A tryptophan on a beta strand, flanked by tyrosines and a histidine, gave this binding site its aromatic character. The target was a von Hippel-Lindau disease tumour suppressor beta domain-containing protein from Chlamydomonadales, possibly just one domain of it, and the binder was a 94-residue helical minibinder. Structures and outcomes alike came from computation, so each verdict is a prediction untested by experiment.

Target sequence: MEAPPEAASPPTCSWTDHTTGPTKLVIKNSSGKRVQLVWLSYDGADQIYNVLEDGQEAQQDTYSTHVWELRDEDGVRILQYAGPPAKLQVLQAGVSVVGLPPTPSAEAEQPPPGP

Starting binder: GVKLSEEEKKELIEKLEEALEEVKKVMPKSSKRRFHVFMIRYAIKSIERGKSARLIKEMAEELAHMMSHEGNEKAVEILEEIVDMLDEIIEANQ

The two are predicted to dock like this:
């Protein structure tokens, strides 16, 4: 039983990378509806971490290889994000992703994450 | 993967609870502390759910890295002991 069937999916892994470092997200819900903030685990499990009512903003300290997902009130994925500091704003139609500086001592502006 | 015995699960959970108490004692109430608490509790749940020793070791290594960033030397010590225990379990099963 060395090779399992193709039941195993690739990890959406959030924290096993040796390059991981501390980061932060700012999540703003401007959608008119409730938004779920979900943490995605290495083994494909997920966990609702926070729920934001319309107009709420949260700062989420995390690590750069941890994968987060924003879902609408019906549990449908809006956005999946991991990487450098960013503001993620949920709108009535779509989402805005804007890069944030990595630390208070970092002087250079960072480009937004690629995707 | 390598499964943990019930005795091994109990011992590892007890040590993770010690690390949890160190985080609550040392870190001020904050978003960062809440996330650290969440991560330790997720590791405990993973042990209870029968996840492999290798997965738990990865979680403990990440937790030790996180606690090192916070300067929580006692929590790092506890988590490194957990990693050592898991290394021994994995090696004995190889």
């Amino acid at each position: 039983m060395e090779a399992p069937p193709e039941a195993a999916s690739p990890p959406t892994c959030s924290w096993t990378d040796h390059t991981t470092g501390p980061t932060k997200l700012v999540i703003k819900n401007s959608s008119g509806k409730r938004v779920q903030l979900v943490w995605l685990s290495y083994d494909g499990a997920d966990q609702i971490y926070n729920v934001l009512e319309d107009g709420q903003e949260a700062q989420q300290d995390t690590y750069s290889t941890h994968v987060w997902e924003l879902r609408d009130e019906d549990g449908v994925r809006i956005l999946q994000y991991a990487g450098p500091p960013a503001k993620l704003q949920v709108l009535q139609a779509g989402v805005s992703v804007v890069g944030l500086p990595p630390t208070p001592s970092a002087e250079a502006e960072q480009p937004p994450p690629g995707p | 993967g390598v499964k943990l015995s019930e005795e091994e699960k109990k011992e590892l959970i007890e040590k993770l609870e010690e690390a949890l108490e160190e985080v609550k004692k040392v870190m001020p109430k904050s978003s960062k502390r809440r996330f650290h608490v969440f991560m330790i509790r997720y590791a405990i749940k993973s042990i209870e759910r029968g996840k492999s020793a290798r997965l738990i070791k990865e979680m403990a290594e990440e937790l030790a890295h996180m606690m090192s960033h916070e300067g929580n030397e006692k929590a790092v010590e506890i988590l490194e002991e957990i990693v050592d225990m898991l290394d021994e379990i994995i090696e004995a099963n190889q």

The binder's second helix laid Phe35, Phe38, Met39 and Tyr42 across a patch that included that tryptophan, the target's Trp39, along with Tyr49 and His66. Its third helix reached toward the target's Pro22, Tyr42 and Tyr63. Each step made two substitutions in the parent, the best design up to then.

## Step 1: Y42D and L55H

Together, Y42D and L55H were computed to be strongly unfavorable. The binder's Tyr42 had rested against target Trp39 and hydrogen-bonded to Ser41, while binder Leu55 met target Tyr42 and Asp43. The variant could not be placed reliably, perhaps because polar groups had replaced nonpolar surface.

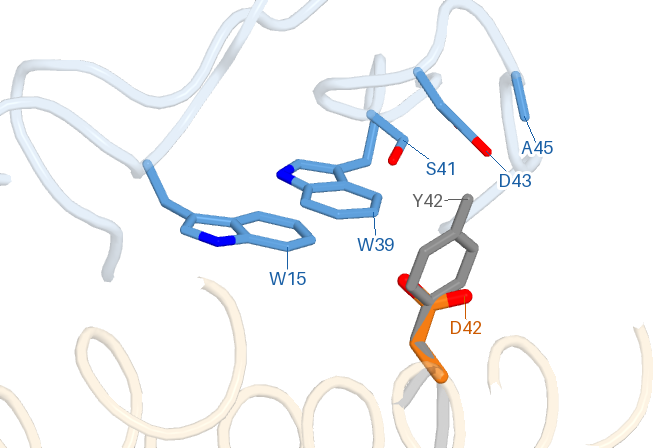
Y42D overlaid on the parent's pose near target Trp39, Ser41 and Asp43, with the old side chain gray, the new one orange and target residues blue. Dashes in these pictures mark polar contacts in a single prediction; the text goes by what most predictions agree on, which may be fewer bonds.

## Step 2: L55V and E62W

L55V with E62W was also computed to be strongly unfavorable, leaving the binding mode uncertain. Valine shortened the binder's reach toward target Tyr42, and a bulky indole replaced the carboxylate that had hydrogen-bonded to target His66. Either could have been responsible.

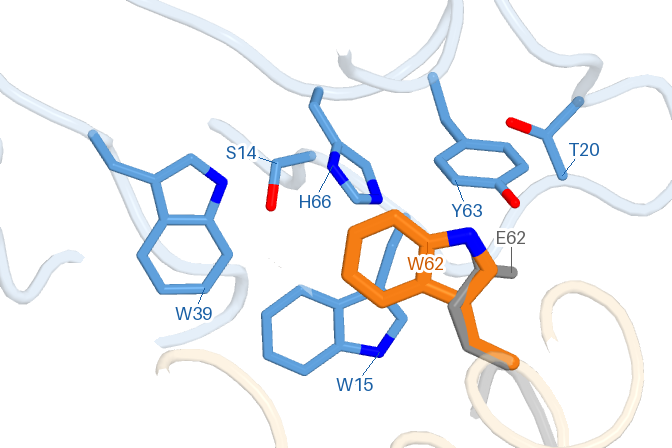
E62W overlaid on the parent's pose near target Trp15, Tyr63 and His66.

## Step 3: K51A and E58Y

The pair K51A and E58Y came out as strongly unfavorable, with no dependable docking. Alanine could not keep the salt bridge from the binder's loop residue Lys51 to target Asp43, a plausible cost. Binder Glu58 had only grazed target Trp15, Thr16 and Tyr42.

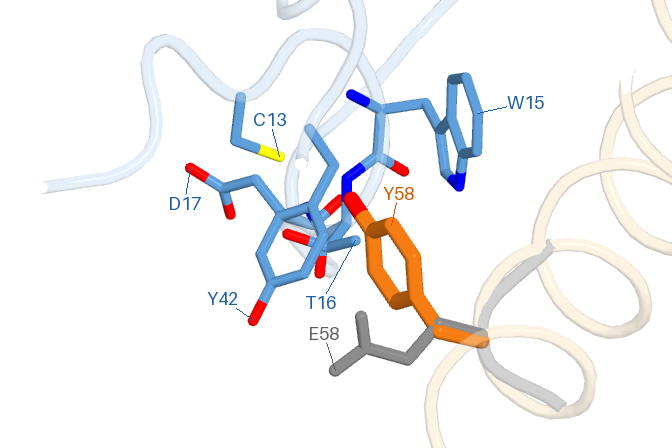
E58Y overlaid on the parent's pose near target Trp15, Thr16 and Tyr42.

## Step 4: Y42N and K45I

A large unfavorable effect was computed for Y42N plus K45I, and placement was again uncertain. Asparagine lacked the ring that had covered target Trp39, and isoleucine could not reproduce binder Lys45's hydrogen bond to target Gln47. Both variants lacking the binder's Tyr42 had fared badly, suggesting that its ring mattered.

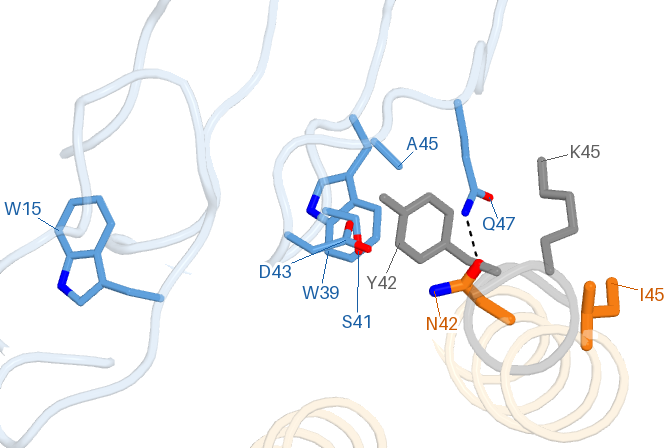
Y42N and K45I near target Trp39, Ser41 and Gln47.

## Step 5: M39I and M66F

M39I and M66F were computed to be favorable and entered the parent. The binder's Ile39 kept methionine's contact with target Trp39 but lost His66. Binder Phe66 retained target Tyr63 and added Pro22, while binder Glu62 gained a hydrogen bond to target Tyr42. Better nonpolar fit may have helped, though neither substitution was isolated.

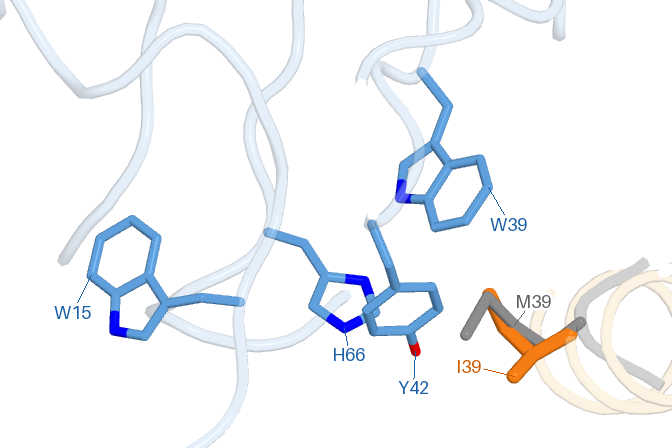
M39I near target Trp39, Tyr42 and His66.

## Step 6: R34Y and E62I

Combining R34Y with E62I was computed to be strongly unfavorable, and no trustworthy complex emerged. The binder's Arg34 had lain against target Tyr49 and hydrogen-bonded to its backbone. Isoleucine could not replace Glu62's bonds to target Tyr42 and His66, possibly leaving those polar groups unsatisfied.

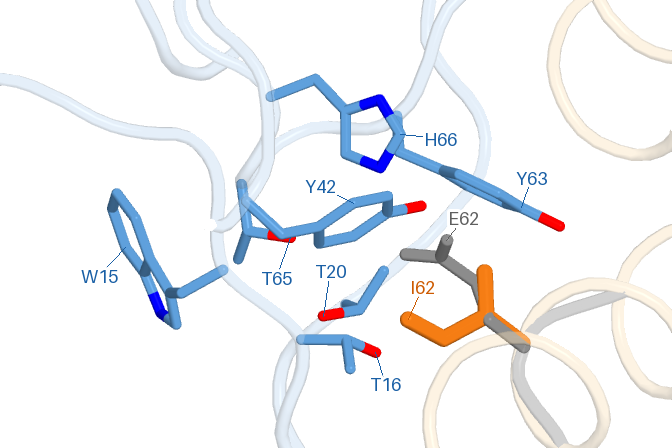
E62I overlaid on the parent's pose near target Thr16, Tyr42 and His66.

## Step 7: S31N and H69F

For S31N and H69F, the computed effect was unfavorable. The binder's Asn31 kept serine's hydrogen bond to the target's Gln59 backbone but lost those to Asp61. Binder Phe69 added target Gly21 to the existing Pro22 contact, which apparently did not compensate.

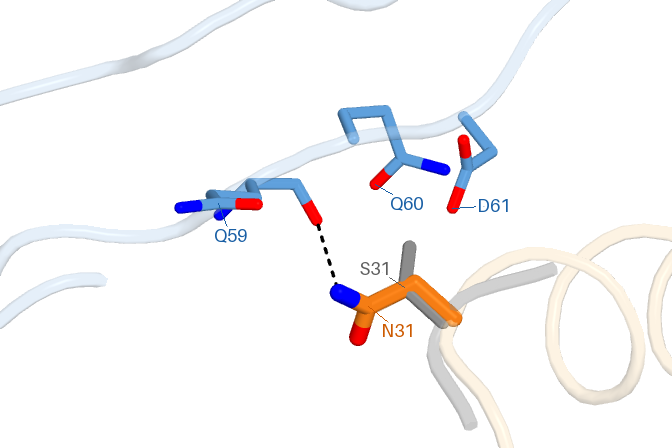
S31N near target Gln59, Gln60 and Asp61.

## Step 8: F38E and F66W

F38E alongside F66W was computed to be strongly unfavorable, with the binder's position unresolved. Binder Phe38 had spanned target Trp39, Gln47 and Tyr49, a largely aromatic surface probably ill suited to a carboxylate. The larger Trp66 may also have crowded target Pro22 and Tyr63.

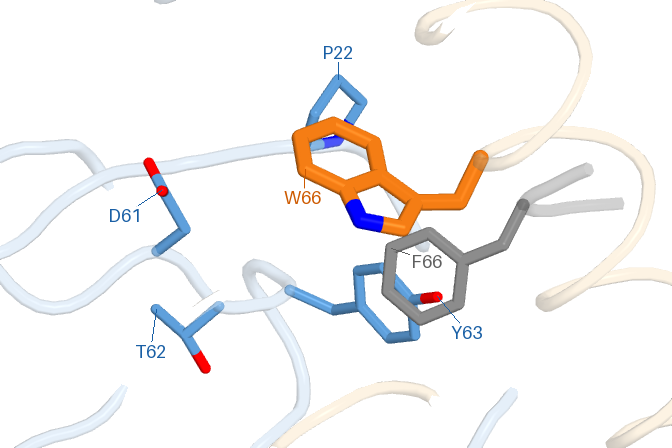
F66W near target Pro22 and Tyr63.

## Step 9: F35M and L55Y

The prediction for F35M with L55Y was strongly unfavorable and offered no reliable arrangement. The binder's Phe35 had nestled among target Tyr49, Asp61, Thr62, His66 and Trp68, where flexible methionine might fit less well than a flat ring. Tyr55 also added bulk where leucine had met target Tyr42.

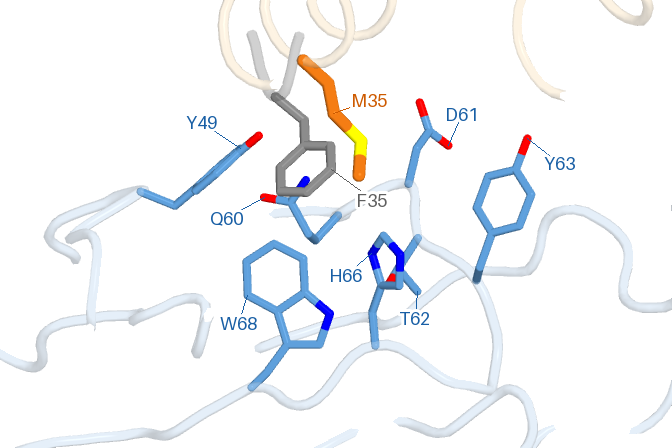
F35M near target Tyr49, Thr62, His66 and Trp68.

## Step 10: K32S and E62I

K32S paired with E62I was computed to be strongly unfavorable and could not be docked with confidence. Serine shortened a binder side chain that had leaned on target Asp61. E62I had now fared badly with different partners, pointing toward the lost hydrogen bonds to target Tyr42 and His66.

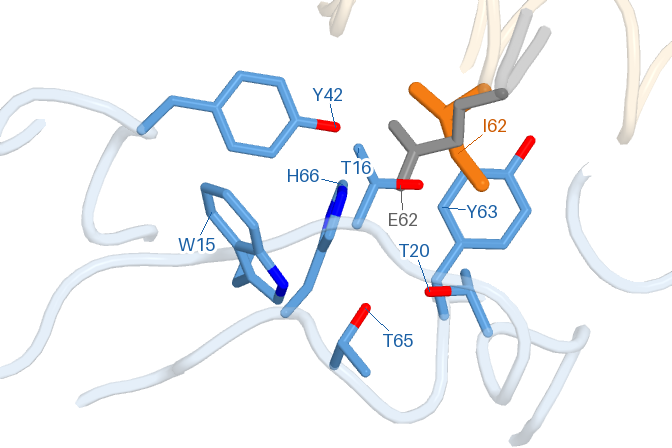
E62I near target Thr16, Tyr42 and His66.

## Step 11: K32N and H65Y

An unfavorable result was computed for K32N and H65Y. The binder's Asn32 preserved both the backbone hydrogen bond and the packing with target Asp61, and Tyr65, like histidine, merely brushed target Thr20. These contacts did not explain the decline.

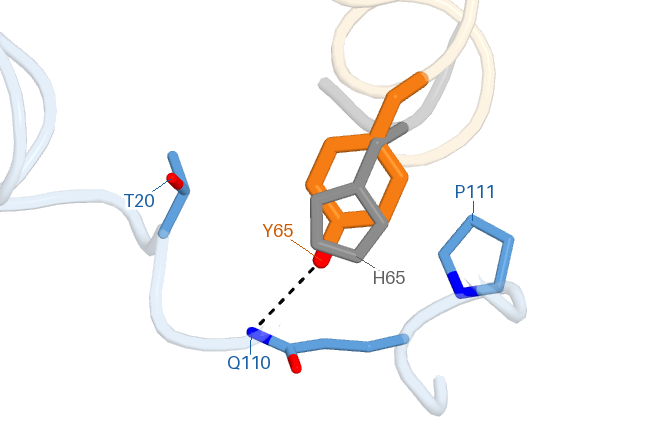
H65Y near target Thr20, Gln110 and Pro111.

## Step 12: E62D and F66M

E62D and F66M were computed to be favorable, and both were carried forward. The binder's shorter Asp62 kept the hydrogen bonds to target Tyr42 and His66 and added one to Thr16. The restored Met66 gave up target Pro22 but bonded to Tyr63 through its backbone, while binder His69 gained a bond to the target's Thr20 backbone. The third helix may have seated more closely.

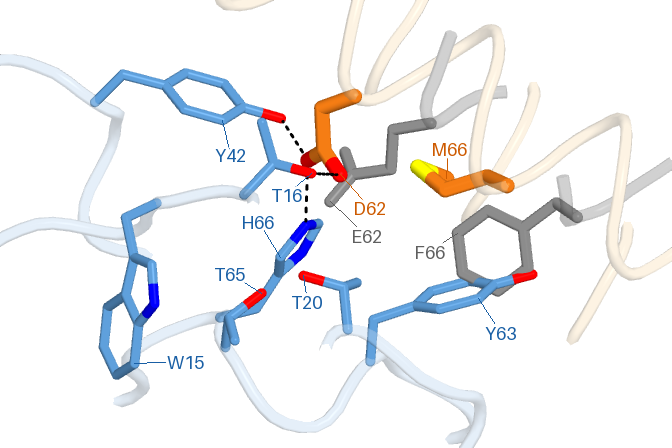
E62D and F66M near target Thr16, Tyr42, Tyr63 and His66.

## Step 13: F35Y and F38I

Taken together, F35Y and F38I were computed to be strongly unfavorable. The hydroxyl of binder Tyr35 added hydrogen bonds to target Trp39 and His66. However, binder Ile38 touched only target Tyr49, losing Trp39 and Gln47, and Lys32's backbone bond to target Asp61 disappeared. The losses apparently outweighed the gains.

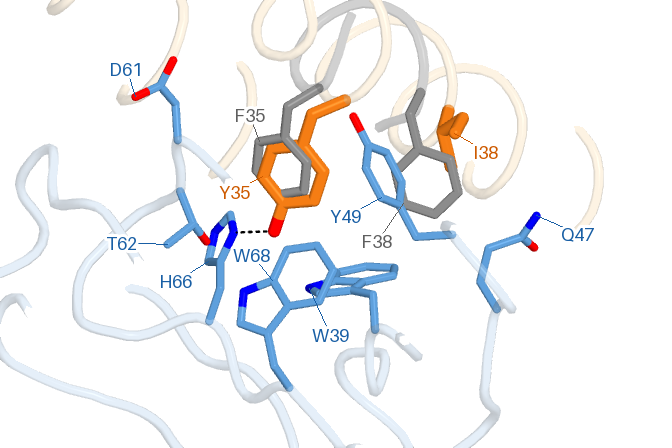
F35Y and F38I near target Trp39, Gln47, Tyr49 and His66.

## Step 14: F38N and I39F

F38N with I39F gave a strongly unfavorable prediction. The binder's Phe39 reached target Tyr42 and His66 as well as Trp39, but Asn38 made no lasting contact. Binder Phe35 also lost target Trp39, Thr62 and its backbone bond to Tyr49. A neighboring ring seemed no replacement for Phe38.

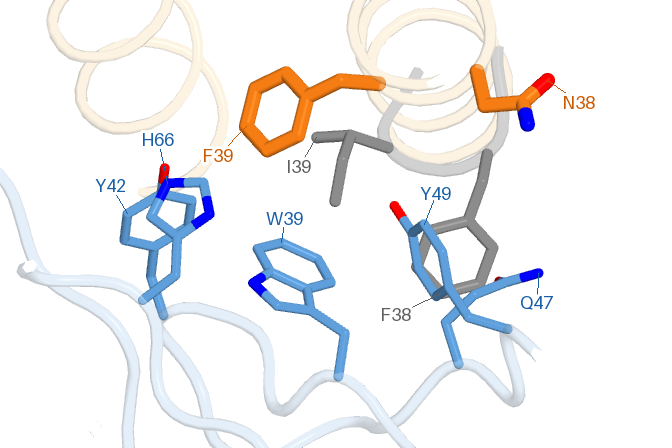
F38N and I39F near target Trp39, Tyr42, Tyr49 and His66.

## Step 15: H36F and D62E

H36F and D62E were computed to be strongly unfavorable, leaving no credible binding geometry. Phenylalanine could not make binder His36's hydrogen bond to target Tyr63. Since glutamate at binder position 62 had been tolerated in earlier parents, suspicion fell more on H36F.

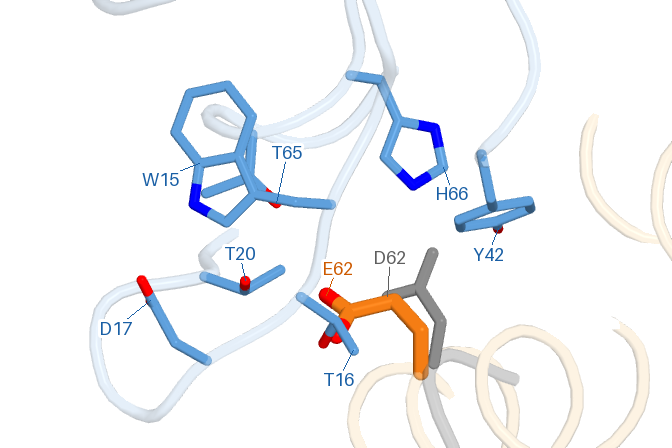
D62E overlaid on the parent's pose near target Thr16, Tyr42 and His66.

## Step 16: R34G and F35M

The computed effect of R34G plus F35M was strongly unfavorable. The binder's Met35 kept target Tyr49 and Trp68 but lost Trp39, Thr62 and His66, suggesting an underfilled pocket. Binder position 34 hardly met the target before or after, though glycine may have weakened the helix.

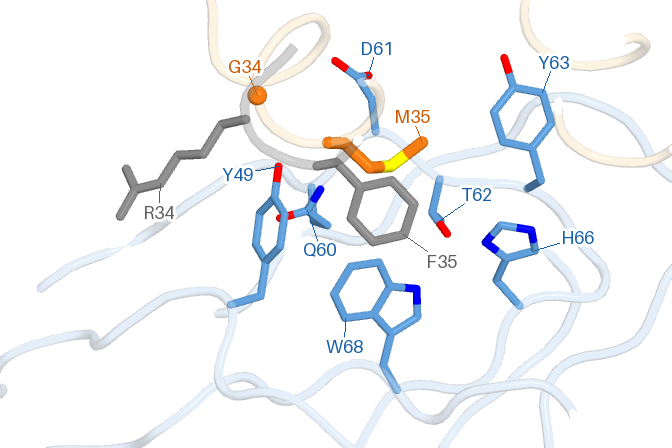
R34G and F35M near target Tyr49, Thr62, His66 and Trp68.

## Step 17: F35Y and H69Y

F35Y with H69Y was computed to be favorable and became the parent. The binder's Tyr35 kept the ring's packing and hydrogen-bonded to target Trp39 and His66, although backbone bonds from binder positions 35 and 32 were lost. Binder Tyr69 kept histidine's bond to the target's Thr20 backbone and its contacts with Pro22 and Tyr63, adding Gly21. Tyr35 was thus acceptable here, implicating F38I in step 13.

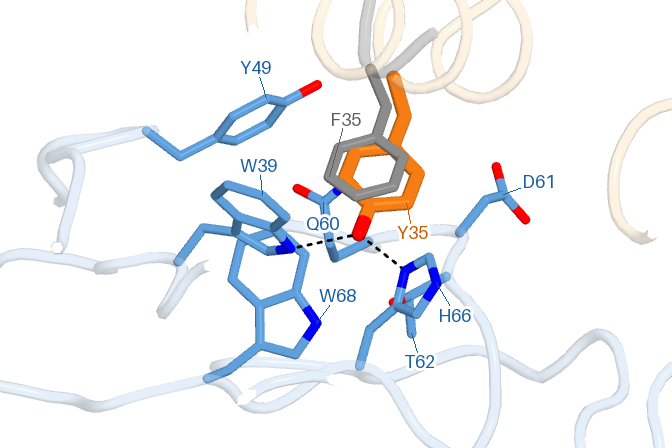
F35Y near target Trp39, Tyr49, His66 and Trp68.

## Step 18: F38G and K45Q

A strongly unfavorable outcome was computed for F38G and K45Q. Neither new residue held a stable contact, and the binder's Tyr42 slipped off target Trp39. Since binder Lys45 had by then only skimmed target Gln47, the missing Phe38 ring was the likelier cause.

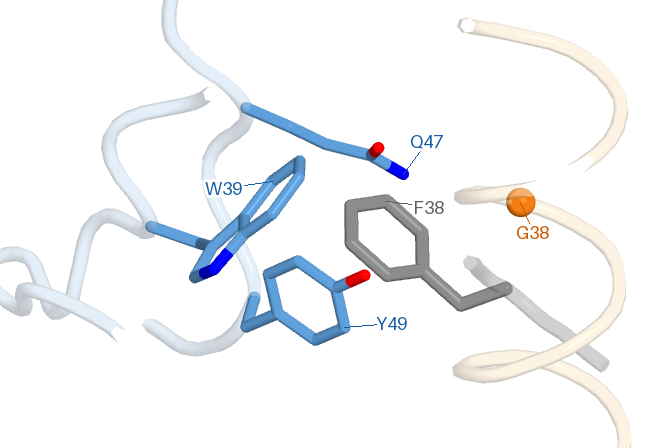
F38G near target Trp39, Gln47 and Tyr49.

## Step 19: F38I and E58Y

F38I with E58Y was computed to be strongly unfavorable. The binder's Tyr58 extended beyond target Tyr42 to Trp15 and Thr16, hydrogen-bonding to the latter's backbone. Yet Ile38 again lost target Trp39 and Gln47, suggesting that peripheral gains could not offset a gap at the center.

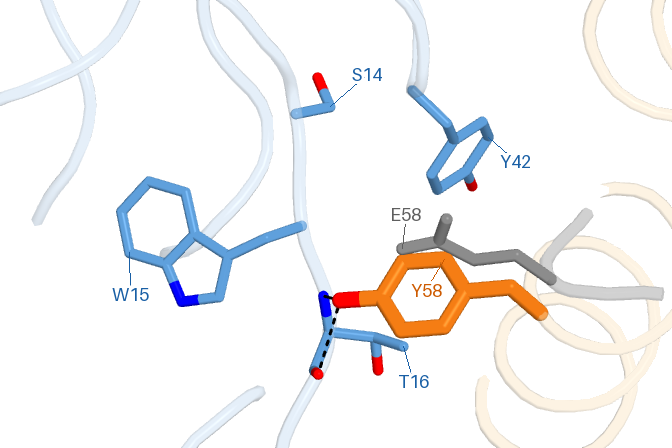
E58Y near target Trp15, Thr16 and Tyr42.

## What the predictions favored

The best design came from step 17 and differed from the start by F35Y, M39I, E62D and H69Y. It was computed to be far more favorable than the start, with a confidently modelled interface.

Final binder: GVKLSEEEKKELIEKLEEALEEVKKVMPKSSKRRYHVFIIRYAIKSIERGKSARLIKEMAEDLAHMMSYEGNEKAVEILEEIVDMLDEIIEANQ

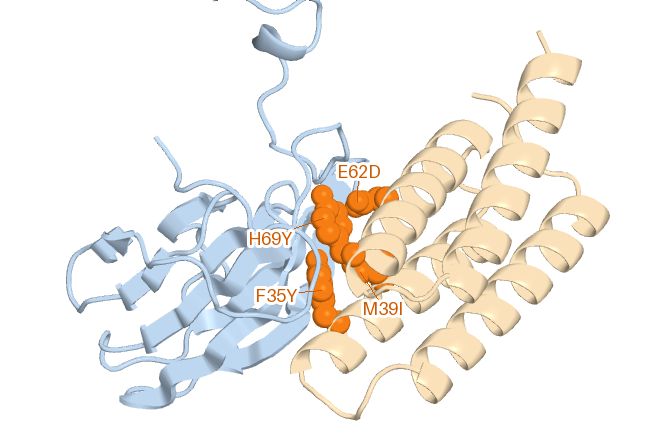
The final complex, with the target pale blue, the binder pale orange and side chains differing from the start as orange spheres.

Because substitutions came in pairs, individual preferences remained inferences. Above all, the predictions favored aromatic rings on the binder's second helix: Phe38 across target Trp39, Gln47 and Tyr49; Tyr42 against target Trp39 and Ser41; and tyrosine or phenylalanine at position 35, beside target His66 and Trp68. Isoleucine suited binder position 39.

Around this core, they favored a carboxylate at binder position 62, with aspartate bonding to target Thr16, Tyr42 and His66. Binder His36 and Met66 engaged target Tyr63, and Tyr69 combined a ring over target Pro22 with a bond to the Thr20 backbone. At the edges, the best design kept Ser31 and Lys32 by target Asp61, Lys51 paired with target Asp43, and Leu55 against target Tyr42.

The predictions argued against removing the central rings, placing nonpolar side chains at binder position 62, or trading established hydrogen bonds for bulk.